Mutating a minibinder against a glyoxalase

The target is a glyoxalase from Bacteroidota: MIKGLFETHIEVSNMEEAIAFYSNILNLELAHIDHPRRIAFLWLTPAKKAMLGLWEKPSPIQKRHFAFQCDLEFIRDSAVSWLEKNDLKPYNFLNNGSAEPMVFAWMPAIAIYFDDPDGNSLEFISMLEGQGLPELGVINYVDWLKITETIQKPT

The starting binder is: MLLTVPFRGRPWYVYSSDTENVTLEDLINIAIKDIAKKFGLTEEQAREELEKSFPELKKQFEAQR

Predicted starting complex, target first:
């Protein structure tokens, strides 16, 4: 029985830059380099429960997307500033000119996006407590809190 | 060539695919520059903190020749 996603790969155009980005900036543990195949393998969790593979390919690479599980507190309070401090450009799902994290109300989950050096789309995501509200679509976190406090309170 | 540089309780990685021409000093200077930028240090401050690791880094480098 499948218990979860263990490993995925993305393409990168420069292994040296990619290792520096994913290992040193994003603080992922470098597990192994397959030198003949030009693949770097990184652990995604402290318990070594998932992996990311970085496959070096000539430019242009085929861009992909995936999301990192993070704590709610980090995404809510710190992720935008953290990304900017590291010279990264945060954006949200609506691509509305704001860096504000957005809530996928149907999950529900809060998320923020940024790109790696090659333009692969990365995401920090955390599940929110409570019932999903698909009719709300994608909204900001402040509005999510206001609406869920109103809906969930007895009247 | 991969150096695993211990810095402030965690590994800092420097990788180069150039096995013929890259030197240990080249890789150390990359680490110094990147660490200095990341942590808001001068390169001299970063070098000073890394000096105790240079013998181990030399060992790592020579094992990969």

All structures and outcomes here are computed predictions, and none was measured in a laboratory.

In the binder's first strand, M1 makes no steady contact and L2 rests on the target's L30. Does M1E+L2Y give the target a stronger partner than the starting binder? No, it is predicted to be far weaker, and the start remains the parent sequence. The mutant cannot be placed reliably on the target, so no contacts show which mutation is responsible.

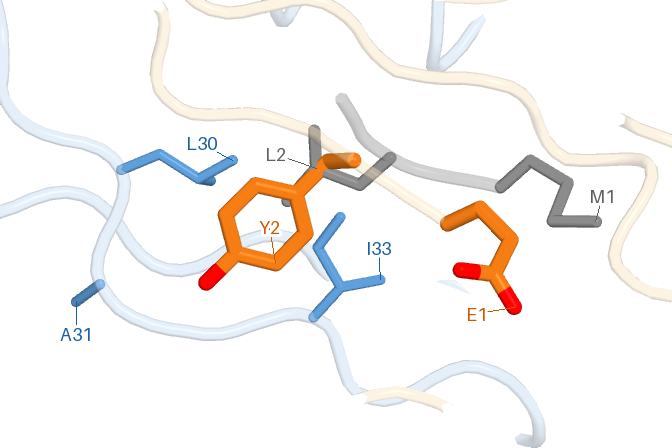
M1E+L2Y near the target's L30, A31 and I33, with old side chains gray, new ones orange and target residues blue. Here and below, any dashes link polar atoms that lie close in one sampled model; the text counts only contacts that most of the models share.

The binder's P11, in the second strand, grazes the target's N24. In the first helix, D34 has no steady partner and K38 brushes the target's I25 and N86. Does binding survive P11K+D34Y+K38N intact? Yes, and it is predicted to improve greatly, making this the parent sequence. Y34 lies against the target's A20, N24 and I25, while K11 and N38 just reach its E29 and K85, respectively. The binder's R10 gains a hydrogen bond to the target's N24 backbone. Covering a partly nonpolar patch with a ring may help, but the mutations share the credit.

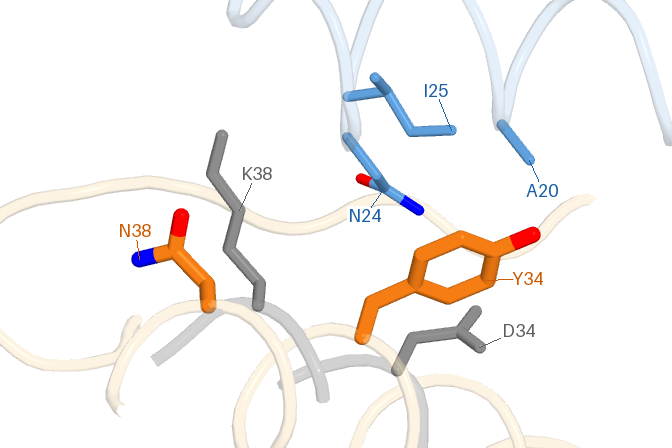
D34Y+K38N near the target's A20, N24 and I25, with the old binder laid onto the new pose.

The binder's L2 and second-strand Y13 both contact the target's L30. Y13 also touches its S23 and makes a backbone hydrogen bond to its N24, while the binder's helical K37 forms a salt bridge with the target's D87. Is binding impaired by L2A+Y13E+K37E? Yes, severely, in the prediction, and no dependable placement emerges. Shrinking the leucine and replacing the ring with a charge probably strips the cover from L30, and E37 would face a like charge.

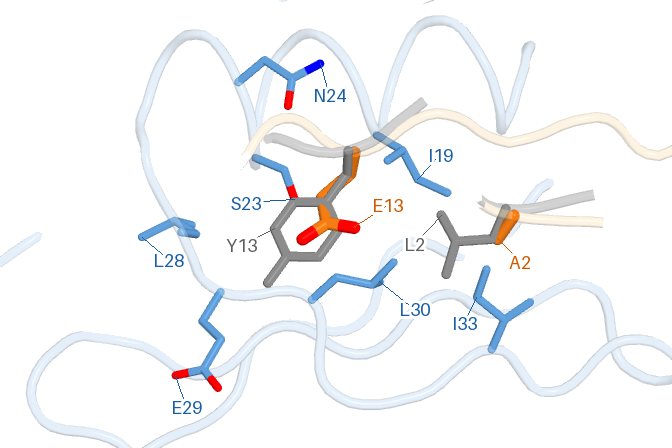
L2A+Y13E near the target's S23, N24 and L30.

Which direction does affinity move with L2V+Y13L, which keeps nonpolar side chains at both binder positions touching the target's L30? The prediction moves sharply downward, again without a trustworthy pose. Being nonpolar may not be enough, since valine is shorter than leucine and leucine lacks tyrosine's broad face.

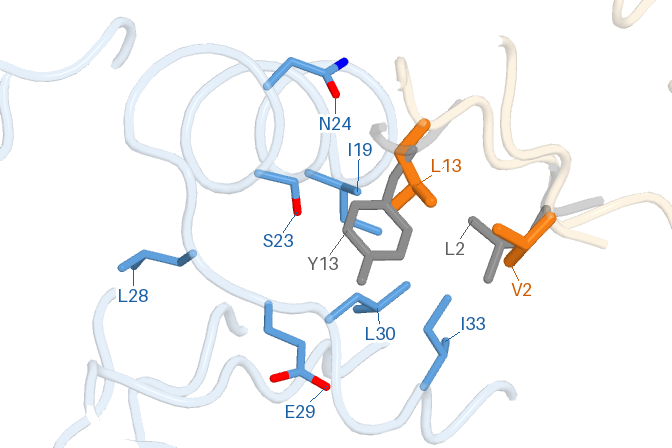
L2V+Y13L near the target's S23, N24 and L30.

The binder's Y34 covers the target's A20, N24 and I25, while E51, in the second helix, has no steady contact. What does Y34T+E51R do to affinity? It raises predicted affinity, and the mutant becomes the parent sequence. Neither new residue holds the target, but the binder's K11 gains a salt bridge with the target's E29, and Y13 hydrogen-bonds to the target's L30 backbone. The second strand may settle better, and the ring at 34 appears dispensable here.

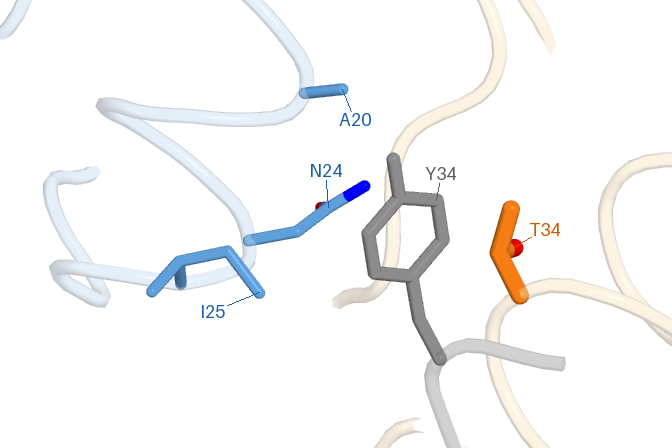
Y34T near the target's A20, N24 and I25.

Now the binder's L2 sits on the target's L30 and T34 has no steady partner. Does L2Y+T34Y make a stronger partner than the parent sequence? No, the computed binding is far weaker. Y2 shifts to the target's I33, Y34 regains its patch, and Y13 touches the target's E29. However, the K11 salt bridge and Y13's bond to the L30 backbone disappear, suggesting that the added rings disturb the second strand's fit.

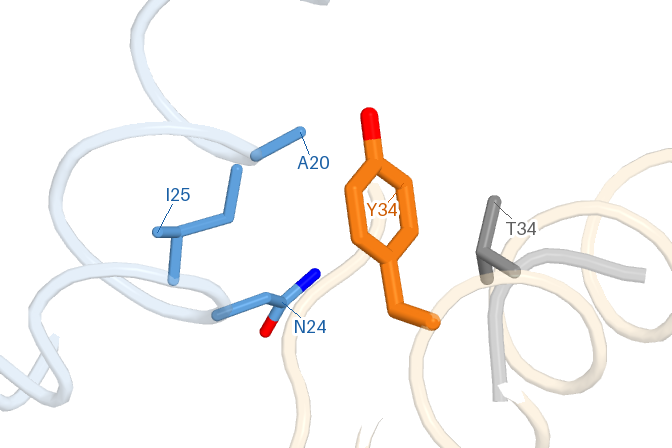
T34Y near the target's A20, N24 and I25.

The binder's helical residues T34, F39 and E44 all lack steady target contacts. Does binding survive T34Y+F39Y+E44D intact? No, it is predicted to weaken. Y34 again meets the target's A20, N24 and I25, while Y39 and D44 engage nothing. The contacts do not explain the decline.

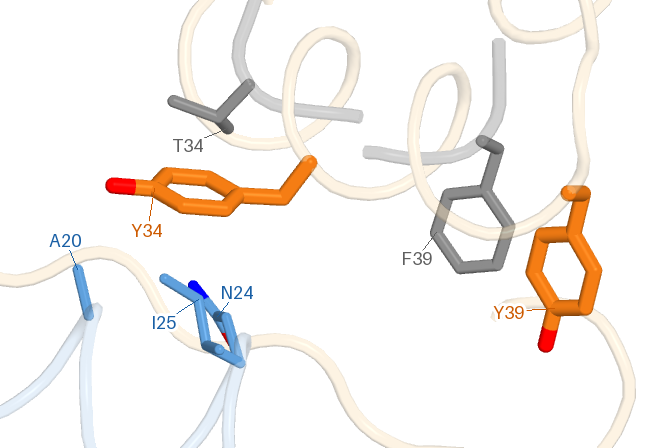
T34Y+F39Y near the target's A20, N24 and I25.

The binder's second-strand W12 leans on the target's N24. In the first helix, L24 makes no steady contact and N38 skims the target's I25 and N86. Is binding impaired by W12F+L24A+N38K? Yes, it is predicted to suffer badly. F12 keeps the N24 contact, T34 joins it, and K38 hydrogen-bonds to the target's N27 and the backbone of its N24 and I25. The binder's Y15 loses the target's H35. The new bonds may fail to offset a smaller ring at 12, or A24 may loosen the binder's own fold.

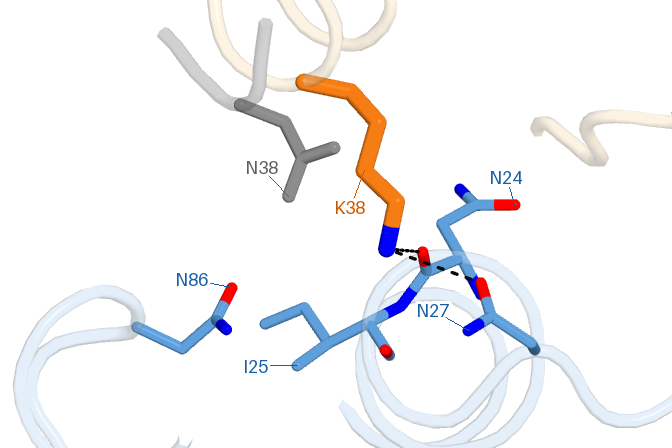
N38K near the target's N24, I25, N27 and N86.

Which direction does affinity move with T34Y+E44D, at those two unengaged binder positions, when F39 is left alone? Downward, according to the prediction, so F39Y was not needed for the earlier decline. Y34 returns to its patch and D44 stays unengaged, while K11 loses the target's E29 and Y13 loses its bond to the target's L30 backbone. A ring at 34 may compete with those contacts in this parent sequence.

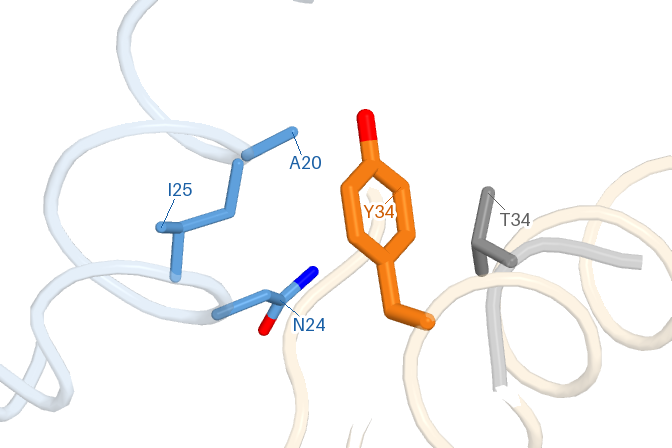
T34Y near the target's A20, N24 and I25.

The binder's L2 and Y13 share the target's L30, with Y13 also touching its S23 and bonding to its N24 and L30. What does L2F+Y13L do to affinity? It greatly reduces predicted affinity, leaving the binder's position uncertain. Y13L has now fared poorly beside both a smaller and a larger residue at 2, which casts suspicion on the loss of tyrosine without isolating it.

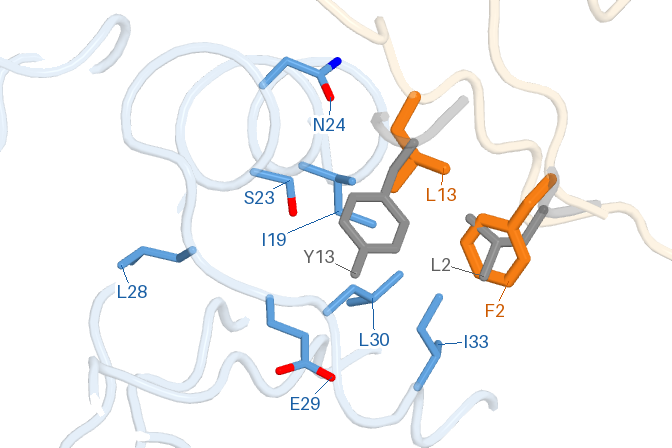
L2F+Y13L near the target's S23, N24 and L30.

The binder's L2 contacts the target's L30, while second-strand V14 and helical T34 have no steady partners. Does L2Y+V14G+T34Y give the target a stronger partner? Yes, a stronger one is predicted, and it becomes the parent sequence. Y2 spans the target's L30 and I33, Y34 covers its patch, and S16 hydrogen-bonds to the target's E16, although Y15 lets go of the target's H35 and R38. K11 and Y13 keep their bonds. Only V14G separates this mutant from the much poorer L2Y+T34Y, so glycine makes the difference here. It has no steady target contact, but may give the strand room or flexibility to accommodate the rings.

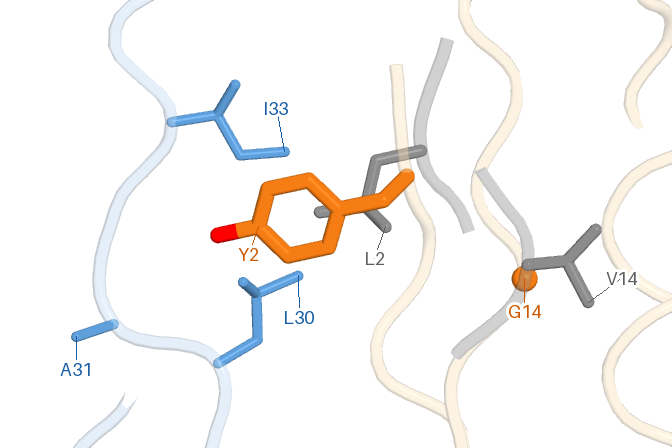
L2Y+V14G near the target's L30, A31 and I33.

The binder's Y15, in the second strand, nestles among the target's M15, E16, I19 and I33. Its loop residue S17 hydrogen-bonds to the target's E16, and Y34 covers the target's A20, N24 and I25. Does binding survive Y15R+S17K+Y34I intact? No, it is predicted to weaken drastically, with no credible bound arrangement. Positive charges might seem suited to E16, but arginine is probably a poor match for the largely nonpolar site around Y15.

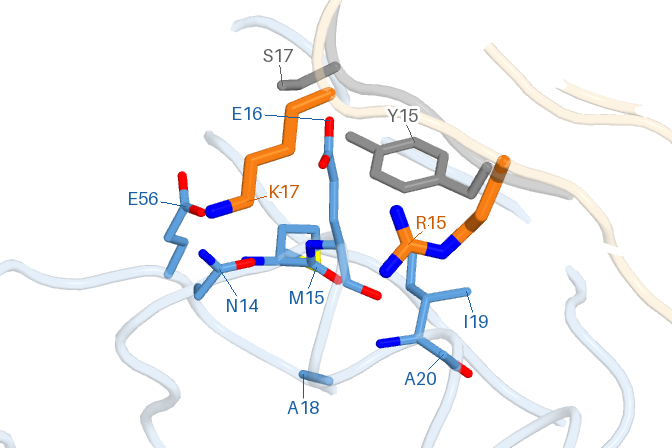
Y15R+S17K near the target's M15, E16 and I19, with the mutant laid onto the earlier design's pose.

The binder's second-strand R10 hydrogen-bonds to the backbone of the target's S23 and N24, and both touches and bonds to its N27. Y34 occupies its usual patch. Is binding impaired by R10H+Y34H? Yes, heavily, as modelled. H10 retains only the N27 bond and H34 loses the target's I25, although K11 now also presses against the target's E29. Histidine probably lacks the reach of either original residue.

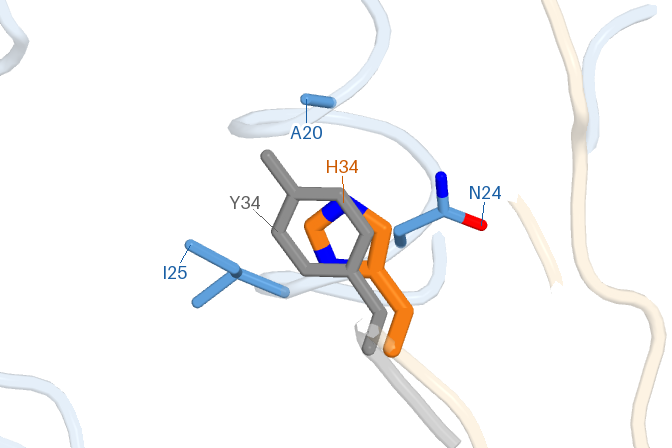
Y34H near the target's A20, N24 and I25.

The binder's M1 grazes the target's H35, W12 rests on its N24, and S17 bonds to its E16. Which direction does affinity move with M1L+W12I+S17Y? Steeply downward, in the prediction. L1 loses contact and I12 hardly reaches N24. Y17 keeps only the backbone bond to E16, while touching and bonding to the target's R38. The binder's K37 and N38 gain contacts with the target's I25 and N24, but R10 loses the target's S23. The loss of tryptophan's broad surface is one plausible cause.

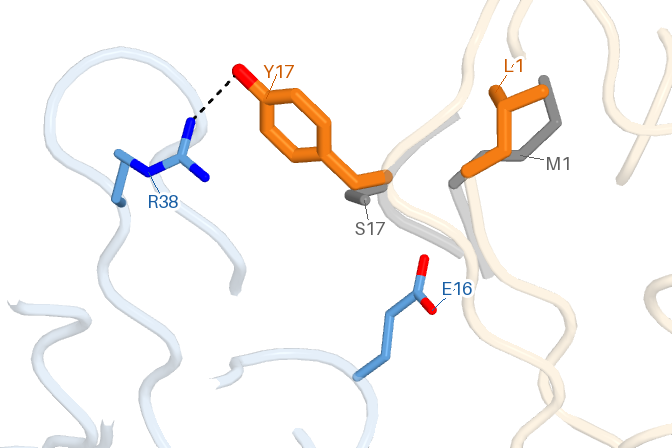
M1L+S17Y near the target's E16 and R38.

The binder's Y13 lies over the target's S23 and L30, and Y15 over its M15, E16, I19 and I33. What does Y13I+Y15N do to affinity? It reduces predicted affinity sharply. I13 keeps the backbone bond to the target's N24 but contacts I19 instead, and N15 touches and bonds to E16 alone. The binder's S16 and S17 lose their bonds to E16. The rings probably both cover nonpolar surface and position the neighboring serines.

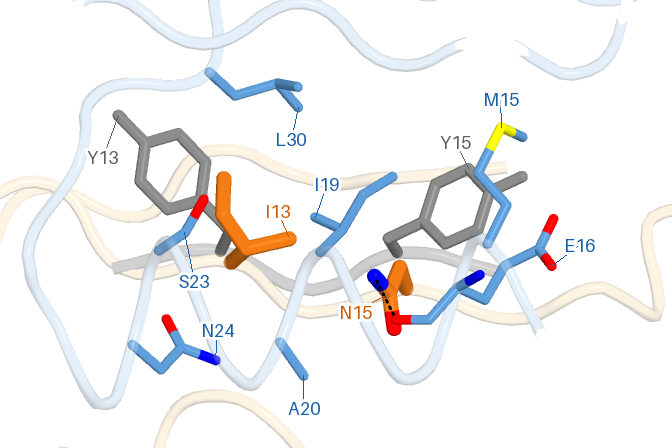
Y13I+Y15N near the target's M15, E16, I19, S23 and L30.

The binder's R10 bonds to the target's S23, N24 and N27, and Y34 covers its A20, N24 and I25. Does R10K+Y34L make a stronger partner? No, a much weaker one is expected. K10 keeps the N24 bond and merely touches N27, while L34 meets only N24. The binder's Y13 and T19 pick up the target's N24 and H35, but S16 loses the target's E16. Lysine preserves the charge, yet probably cannot reproduce the bonding of arginine's branched tip.

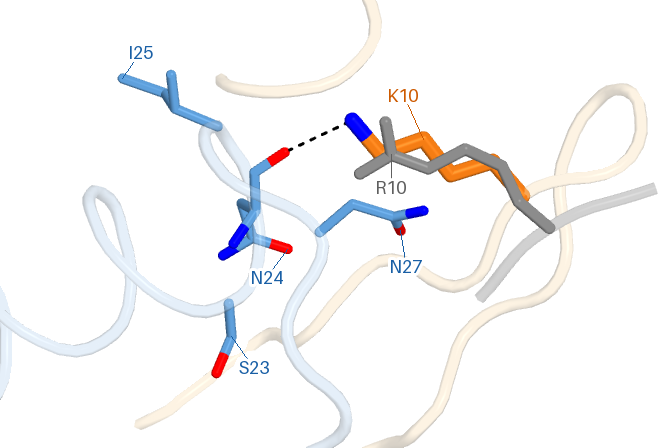
R10K near the target's S23, N24, I25 and N27.

The binder's Y2 spans the target's L30 and I33, Y15 fills the site around its M15 and I19, and N38 brushes its K85. Does binding survive Y2R+Y15W+N38D intact? No, predicted binding falls a long way. R2 touches L30 and bonds to its backbone but leaves I33. W15 keeps tyrosine's partners and adds the target's H35, and D38 makes a backbone hydrogen bond to K85. The contacts offer no clear explanation, though a charge beside L30 may be costly.

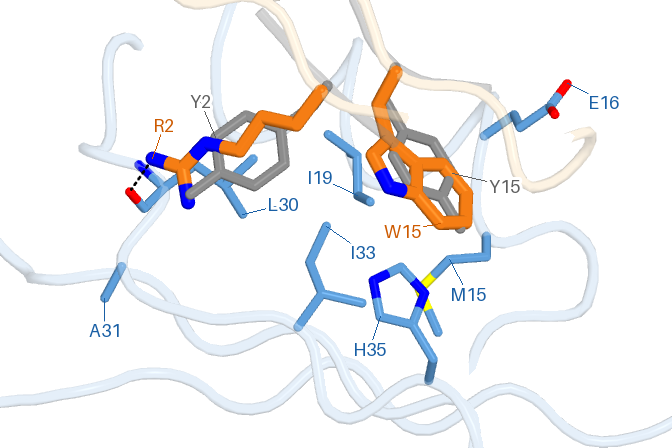
Y2R+Y15W near the target's M15, I19, L30, I33 and H35.

The binder's Y13 touches the target's S23 and L30 and bonds to the L30 backbone, Y34 covers its patch, and K37 pairs with the target's D87. Is binding impaired by Y13F+Y34W+K37H? Yes, the predicted damage is large, and the pose is unreliable. F13 lacks the hydroxyl that probably bonds to L30, W34 may be too bulky, and mostly neutral histidine would give up the salt bridge.

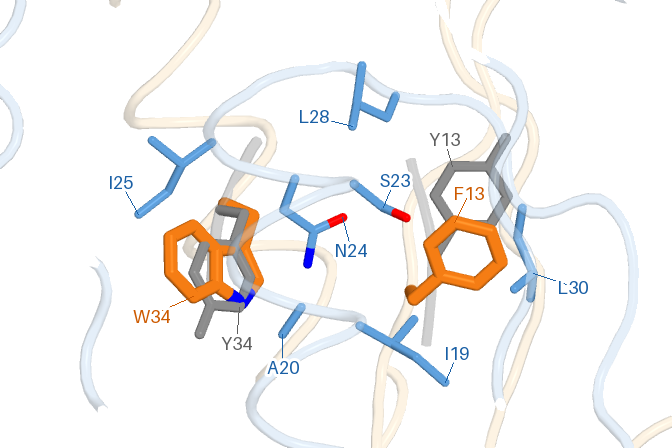
Y13F+Y34W near the target's A20, S23, N24, I25 and L30.

The binder's R10 bonds to the target's S23, N24 and N27, and K11 pairs with its E29. Which direction does affinity move with R10Y+K11N? Far downward, as computed. Both new residues only skim the target's N27. The likely cost is the loss of arginine's hydrogen bonds together with lysine's salt bridge.

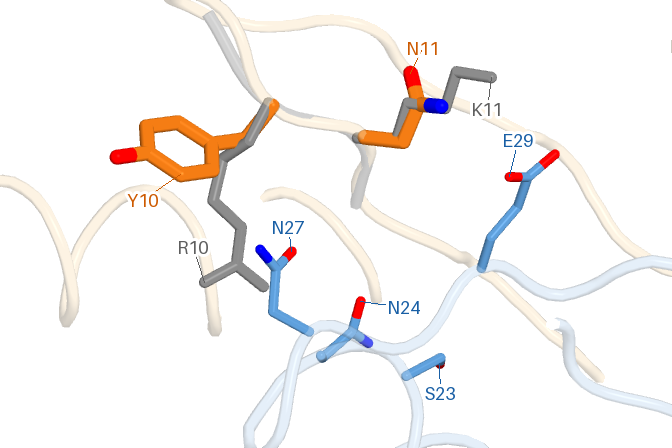
R10Y+K11N near the target's S23, N24, N27 and E29.

The best design is the parent sequence produced by L2Y+V14G+T34Y. It differs from the start by L2Y+P11K+V14G+D34Y+K38N+E51R, has a confidently modelled interface, and is predicted to bind far better: MYLTVPFRGRKWYGYSSDTENVTLEDLINIAIKYIAKNFGLTEEQAREELRKSFPELKKQFEAQR

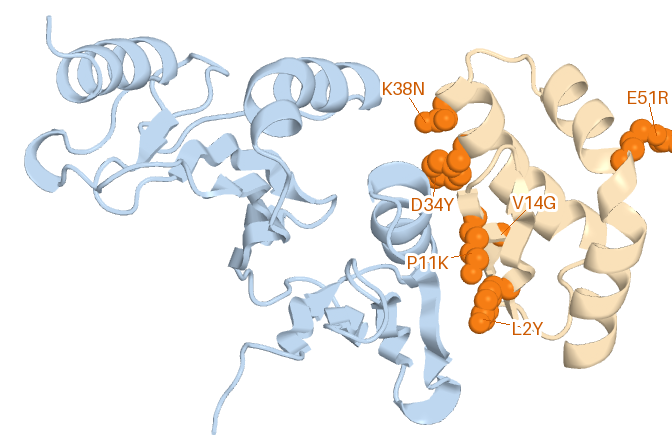
The whole final complex, with the target pale blue, the binder pale orange and side chains that differ from the start as orange spheres.

The predictions favor an interface carried by the binder's second strand, although most positions were only changed in combination. They favor arginine at 10 for hydrogen bonds to the target's S23, N24 and N27, lysine at 11 for its E29, and tryptophan at 12 against its N24. Tyrosines at 13 and 15 cover the target's L30 and its M15, I19 and I33, and serines at 16 and 17 bond to its E16. From the first helix, lysine at 37 pairs with the target's D87.

Tyrosine at 2, over the target's L30 and I33, and at 34, over its A20, N24 and I25, are favored together when position 14 is glycine, but not when it is valine. The predictions discourage replacing R10, W12, Y13 or Y15, even with similar residues, and putting charges on the nonpolar patches. They also disfavor gaining peripheral contacts at the expense of the second strand's fit.